# Designing a minibinder for a phage tail assembly protein

The target is a phage tail assembly protein from Pseudomonadota.

Target sequence: MKEKQTTDGADLATNQPITLDVPIVRGTTQITEVTINKPNSGALRGTRLQALIETDVDSLIRVLPRITTPNLTAAEVANLDPADLYQLSQAVAIFFLPNSVRSDFLNS

Starting binder sequence: SLRARRRERLARLAARITARRLRRRYGGEKTAPSEEEMTRRLLAQQSSPLAFAIGIFQARAAARYEKDDPELVREFMRLQ

Modelled complex:
């Protein structure tokens, strides 16, 4: 039996590292894990919240560099594996879920 | 169970709608994975109740942009 740790999807709001399916190569090193930090208003400058929730790729390319650890470049975001981009977008969307949506899955 | 089958079908439809939106926006810059491959990858990431809920929420938003397959959207909405 595998014990349940706090690293599953239920803990996305706690800034857990996200393992990339396709690592980002930087010269002789690789980025294999990315953490999404809670955005402040400066990180969202020039970007609509609704577009981030809708998984708008142009908006994600603009914002993810500002809120990732390690900080990704816009080019690196644009070249992410699409499944990795989606996974990062899910982590972003959690910070902006309406309370009504949060209540739907907290009621279990 | 019937609930589990419904949840699985809903997850597949959500993954497909999201995959179609990502492919349209992403593919204009480089060759993108096929819709089927993207759907499979996105579906594999819906392993927890929270990831599933976020996936459904994002697919509902993406569905507003789906013009080519309205039956996909209709079935997705019906299962909710």
């Amino acid at each position: 039996m595998k014990e349940k740790q706090t690293t599953d999807g239920a803990d996305l709001a706690t800034n857990q590292p996200i393992t990339l399916d396709v690592p980002i190569v930087r010269g002789t090193t690789q980025i294999t894990e990315v953490t999404i930090n809670k955005p402040n208003s400066g990180a969202l400058r020039g970007t609509r919240l609704q577009a981030l929730i809708e998984t708008d790729v142009d908006s994600l390319i603009r914002v993810l560099p500002r809120i990732t650890t390690p900080n990704l470049t816009a080019a690196e975001v644009a070249n992410l594996d699409p499944a990795d981009l989606y996974q990062l977008s899910q982590a972003v969307a959690i910070f902006f879920l309406p309370n009504s949506v949060r209540s739907d899955f907290l009621n279990s | 169970s019937l609930r589990a089958r419904r949840r699985e079908r809903l997850a597949r439809l959500a993954a497909r709608i999201t995959a179609r939106r990502l492919r349209r926006r992403y593919g204009g810059e480089k060759t993108a994975p096929s819709e089927e491959e993207m759907t499979r990858r996105l579906l594999a990431q819906q392993s927890s109740p929270l990831a599933f809920a976020i996936g459904i929420f994002q697919a509902r938003a993406a569905a507003r942009y789906e013009k080519d397959d309205p039956e996909l959207v209709r079935e997705f909405m019906r299962l909710q």

All structures here are computed, and all effects on binding are predictions that no experiment has checked.

## 1. Q45->V and I54->H

Is the binder mutant with Q45->V and I54->H predicted to improve on the starting design?

No, it is a step backward. Helix 2 loses a polar side chain and helix 3 a hydrophobic one, but neither design docks reliably, so contacts cannot explain the result. The start remains the template, the best design so far and the basis for the next mutant.

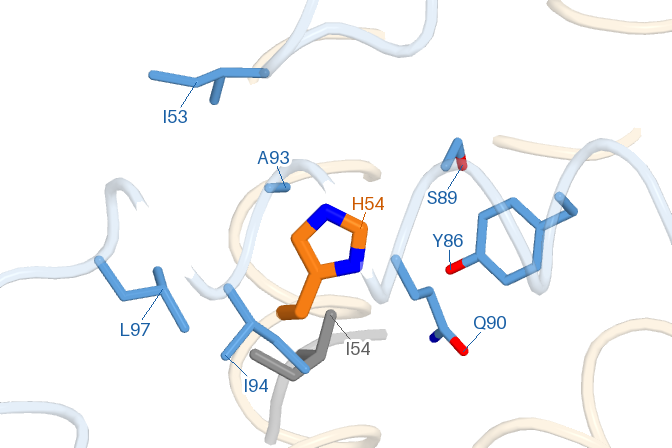
I54->H near target I94 and L97, with the old side chain gray, the new one orange and target residues blue. Throughout, dashed lines are the polar contacts of just the one model drawn; the text follows the consensus of the predictions, so the two can differ.

## 2. S48->N and Q58->V

True or false: S48->N with Q58->V is predicted to bind less tightly than the template.

True. A loop gains an amide while helix 3 trades one for a branched hydrocarbon. The binder's placement stays uncertain, and neither change can be blamed alone.

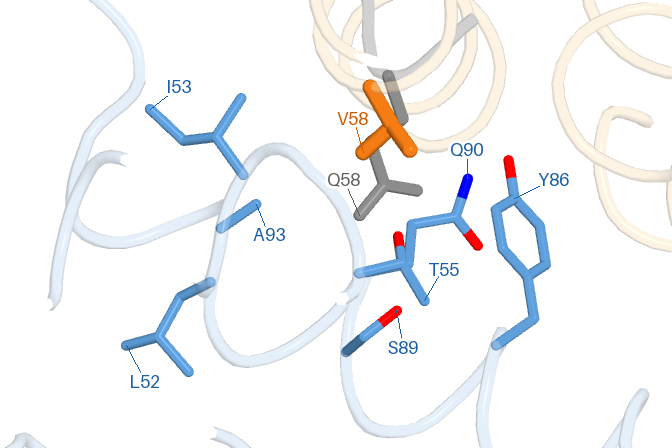
Q58->V near target Y86, S89 and Q90.

## 3. Q46->D

Is Q46->D worth making?

Probably not; binding is predicted to fall. The change puts a negative charge in the loop after helix 2, but there is no dependable pose to show what it meets.

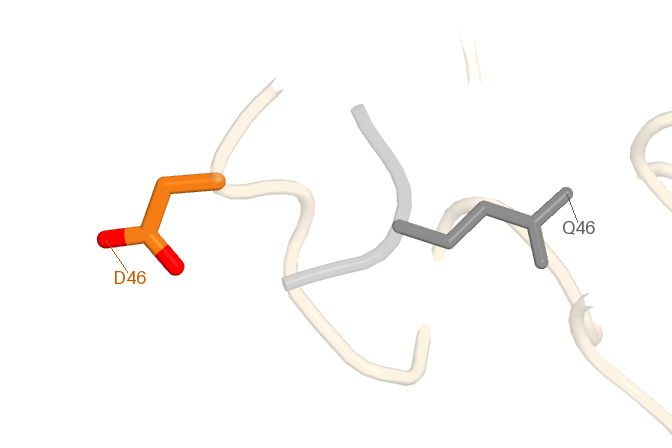
Q46->D, with the old binder laid onto the new pose and no target residue close enough to draw.

## 4. Q45->R and Q58->F

What is the verdict on Q45->R with Q58->F?

Unfavorable: weaker predicted binding. Helix 2 gains a positive charge and helix 3 an aromatic ring, and the binder still finds no clear site.

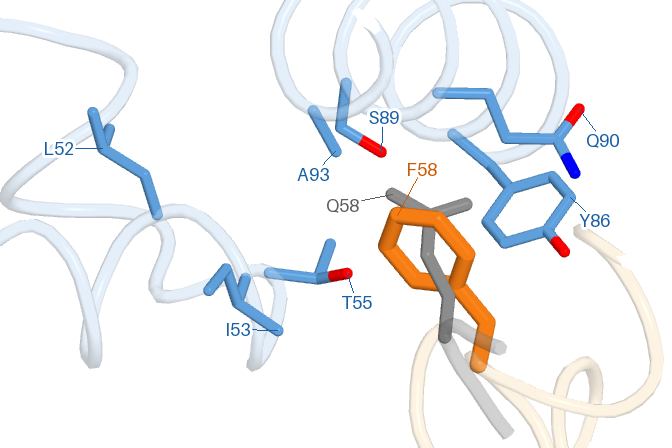
Q58->F near target I53, Y86 and A93.

## 5. Q58->S

Is Q58->S predicted to be an improvement on the template?

No, it falls behind. Serine keeps this helix 3 position polar but shortens its reach. Polarity alone may be insufficient, although the contacts are unresolved.

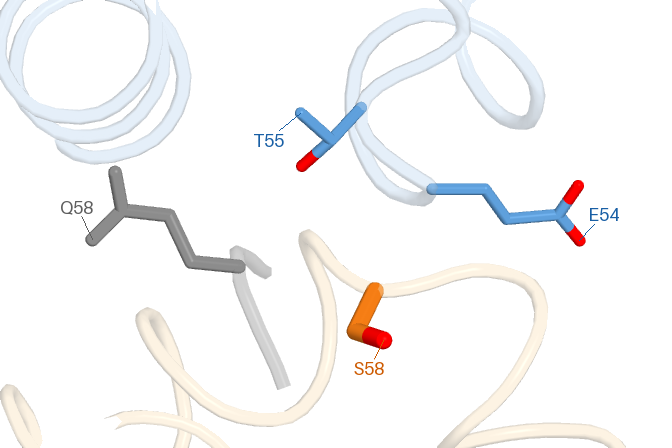
Q58->S near target E54 and T55, with the old binder laid onto the new pose.

## 6. Q58->F

True or false: Q58->F alone loosens predicted binding.

True. The ring is unfavorable even without the arginine of mutant 4. Docking remains too uncertain to say why.

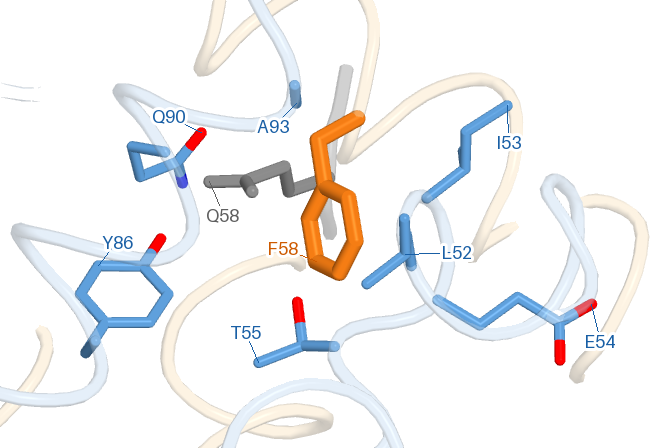
Q58->F near target I53, T55 and Y86.

## 7. R25->L and E29->L

Are R25->L and E29->L worth making together?

Not for binding; no real difference is expected. The binder does now take a definite pose, with L25 on helix 1 resting against target V57, while L29 in the following loop makes no lasting contact. The template stays as it is.

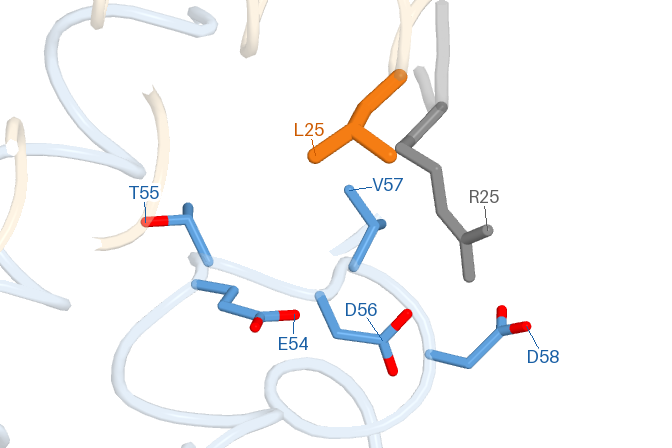
R25->L near target D56, V57 and D58.

## 8. Q58->E

What is the binding verdict on Q58->E?

Unfavorable: modeled binding weakens. Glutamate has nearly glutamine's shape, but is charged and lacks its hydrogen bond donor. Either difference could matter, and no trustworthy pose is available to decide.

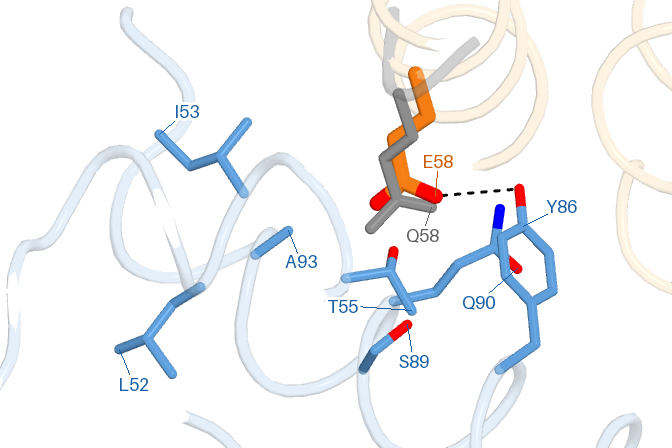
Q58->E near target Y86, S89 and Q90.

## 9. R25->Y

Is R25->Y predicted to improve on the template?

Yes, by a large margin. Where the start has no settled placement, this mutant docks with Y25 against target V57 and I61. These hydrophobic side chains plausibly suit a ring better than a charged arginine. Leucine in mutant 7 reaches only V57, so tyrosine's extra size may matter, though that mutant also carries another change. This becomes the template.

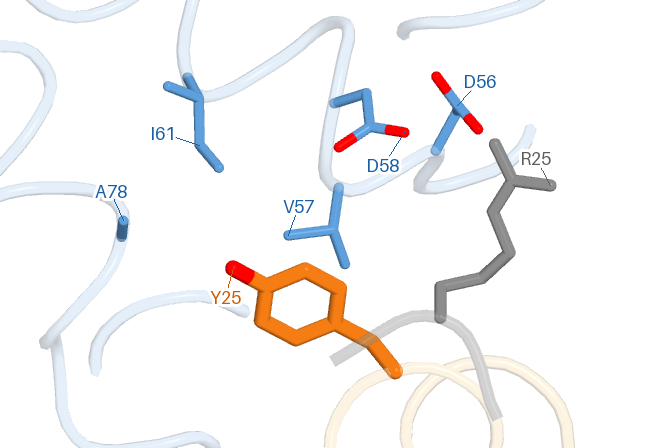
R25->Y near target V57 and I61.

## 10. M38->R

True or false: M38->R is expected to bind less tightly than the template.

True, far less tightly. M38 on helix 2 lies against target P82, and with arginine the binder no longer docks reliably. A charged group is probably a poor partner for the nonpolar proline ring.

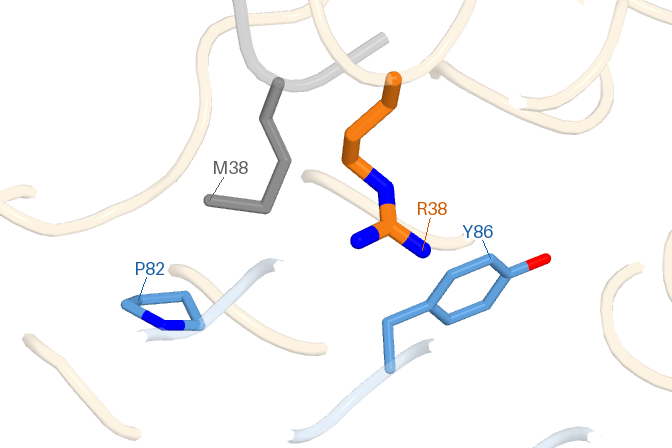
M38->R near target P82 and Y86.

## 11. P49->L and Q58->S

Is it worth combining P49->L with Q58->S?

Probably not; predicted binding drops. On helix 3, P49 sits against target F105, which leucine only grazes. Binder Q58 hydrogen bonds to the backbone and side chain of target S89 and touches Q90 and A93, whereas serine bonds to target Q50.

The whole binder shifts. Helix 1 gains contacts with target E54, T55 and A78, but binder L22 leaves target T55 and Y86, and binder M38 leaves target P82. Either change could drive the movement.

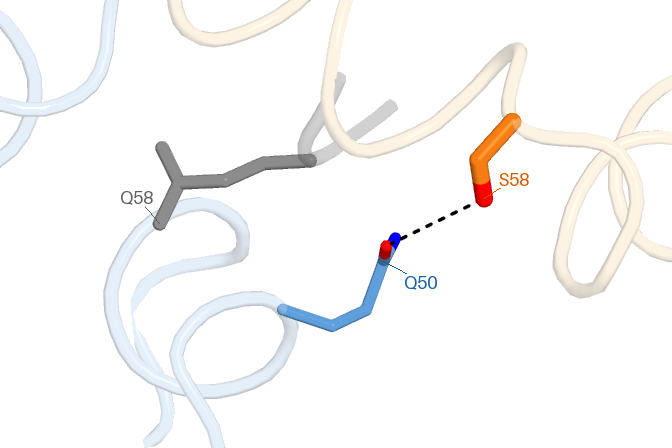
Q58->S near target Q50, with the old binder laid onto the new pose.

## 12. F57->Y

What is the verdict on F57->Y?

Indifferent: predicted binding is about the same. Either ring on helix 3 nestles against target I53, L97 and P98, with tyrosine exchanging target F96 for V101. The patch seems to tolerate a hydroxyl without rewarding it, and the template keeps F57.

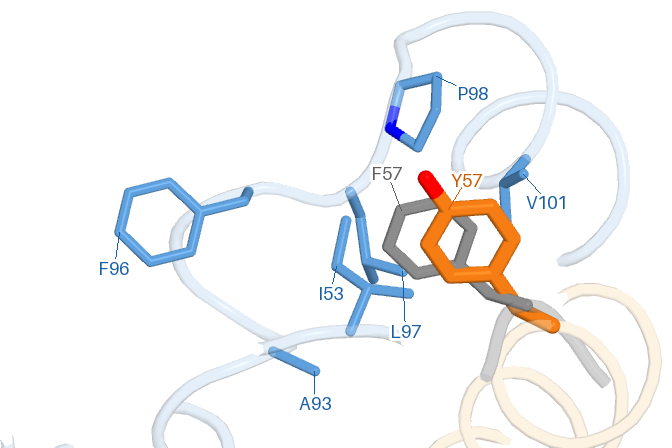
F57->Y near target I53, L97, P98 and V101.

## 13. R21->I

Is R21->I expected to improve on the template?

No, it is a large step backward. R21 on helix 1 forms a salt bridge with target D56 and a hydrogen bond to the backbone of E54. Isoleucine can make neither and merely brushes E54. Binder Y25 also loses target I61, and binder Q45 loses target Y86, suggesting that the arginine steadies the wider interface.

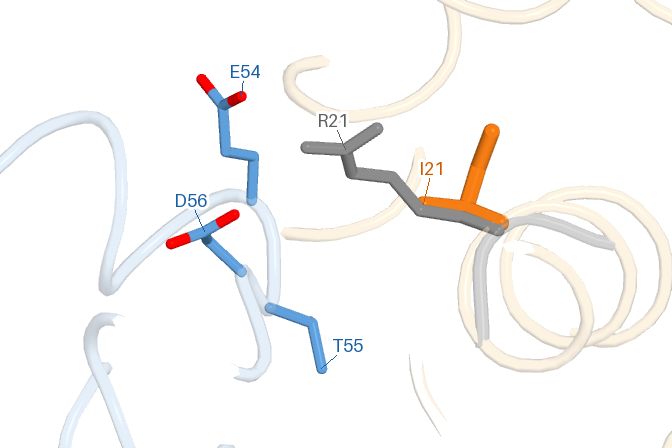
R21->I near target E54, T55 and D56.

## 14. L42->Y

True or false: L42->Y weakens modeled binding.

True. L42 on helix 2 leans on target Y86, and tyrosine keeps that contact while adding a hydrogen bond. However, binder Y25, Q45 and A61 lose their packing against target I61, Y86 and I53, respectively. The larger ring may disturb the fit more than the new bond repays.

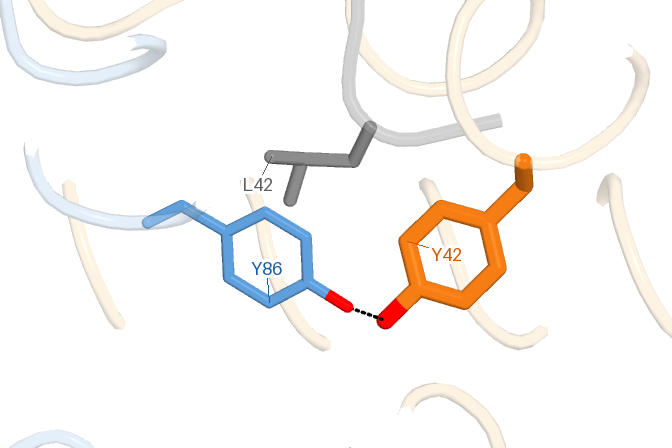
L42->Y near target Y86, with the old binder laid onto the new pose.

## 15. E29->R and Q46->W

Are E29->R and Q46->W worth making?

Probably, yes; a gain in binding is predicted. Both positions lie in binder loops. E29 has no steady partner, whereas arginine reaches the backbone of target A78 with a hydrogen bond. W46 retains glutamine's hydrogen bond to target Y86 and adds packing against it.

Binder Q58 also engages target Y86, while binder Q45 leaves it to bond with the backbone of target A83. Either change could supply the gain, and both enter the template.

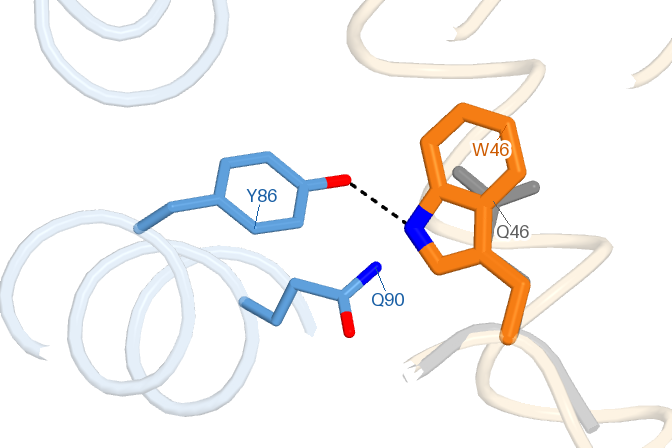
Q46->W near target Y86 and Q90.

## 16. L50->Y and Q58->L

What is the verdict on L50->Y with Q58->L?

Unfavorable: much weaker predicted binding. On helix 3, L50 touches target L12, I94 and F105, while tyrosine keeps only F105 and picks up G9. L58 preserves glutamine's packing and adds target I53, but gives up the hydrogen bonds to target Y86 and S89. That loss may be costly, although it cannot be separated from the effect at position 50.

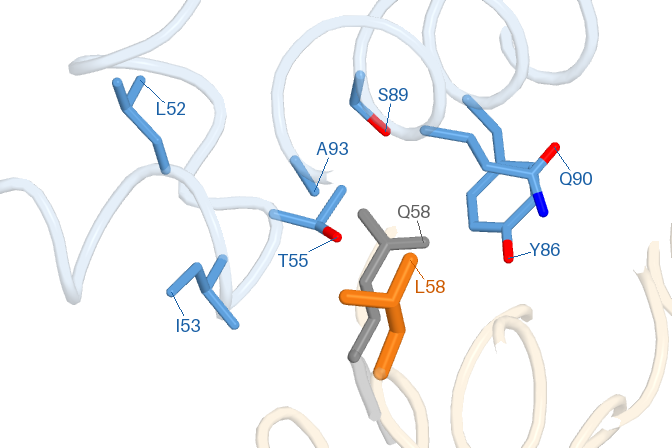
Q58->L near target I53, Y86 and S89.

## 17. T18->I and M38->L

Is T18->I with M38->L predicted to improve on the template?

Yes, it is an improvement. On helix 1, isoleucine meets target Y86 as threonine does, but with a wholly nonpolar side chain. On helix 2, leucine keeps methionine's contact with target P82 and adds A83. Binder Q45 gains target Q87, while binder L22 and Q58 lose target T55 and Q90, respectively. A better hydrophobic fit at either changed site may explain the gain, and both changes are carried forward.

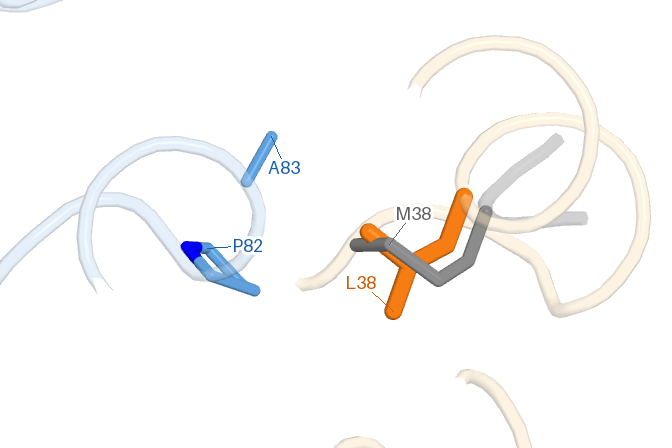
M38->L near target P82 and A83.

## 18. R21->Q and A61->S

True or false: R21->Q with A61->S is predicted to bind less tightly than the template.

True. Neutral Q21 bonds to the backbone of target T55, replacing arginine's salt bridge to D56 and backbone bond to E54. On helix 3, A61 touches target I53 and E54, while the more polar serine keeps only E54. Both losses may contribute.

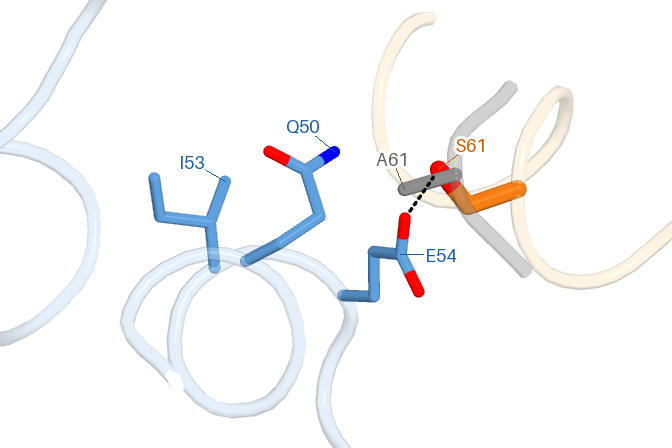
A61->S near target I53 and E54.

## 19. P49->I

Is P49->I worth making?

Probably not; binding is predicted to fall sharply. P49 rests on target F105, and the isoleucine mutant has no reliable pose. Since isoleucine is also nonpolar, proline's shape or its restraint on the backbone at the start of helix 3 may be what matters.

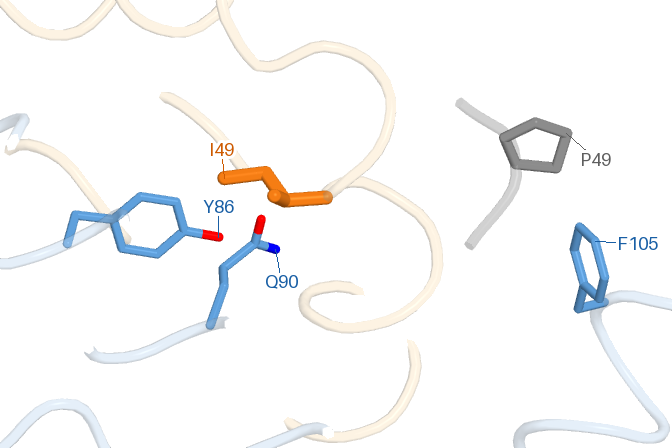
P49->I near target Y86, Q90 and F105, with the mutant laid onto the template's pose.

## What this target wants

The best design overall is mutant 17, which carries T18->I, R25->Y, E29->R, M38->L and Q46->W. Its modeled interface is confident, and it is predicted to bind far better than the start.

Final binder sequence: SLRARRRERLARLAARIIARRLRRYYGGRKTAPSEEELTRRLLAQWSSPLAFAIGIFQARAAARYEKDDPELVREFMRLQ

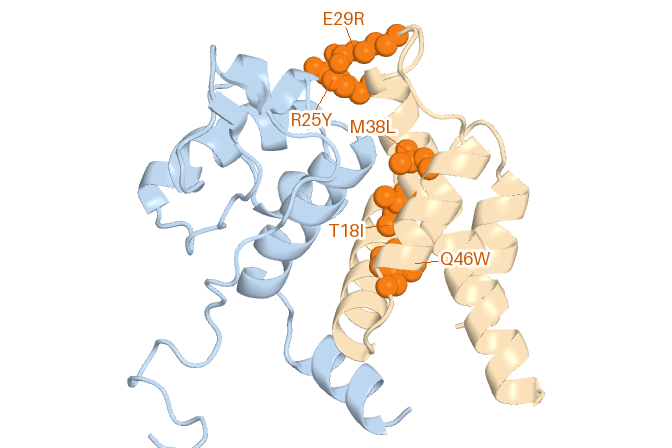
The final complex, with the target pale blue, the binder pale orange and side chains that differ from the start as orange spheres.

The predictions favor covering the target's hydrophobic patches. The clearest case is tyrosine at binder position 25, against target V57 and I61. Position 38 suits a nonpolar side chain beside target P82, position 49 a proline beside target F105, and position 57 phenylalanine or tyrosine beside target I53, L97 and P98. Binder I18, L22, L42 and W46 gather around target Y86. The support for binder I18, R29, L38 and W46 comes only from paired changes.

The predictions also favor specific polar partners: arginine at 21 for target D56 and the E54 backbone, and glutamine at 58 for target Y86 and S89. Every mutant that replaces either fares worse. They argue as well against arginine at 38, a bulky tyrosine at 42 and giving up the proline at 49.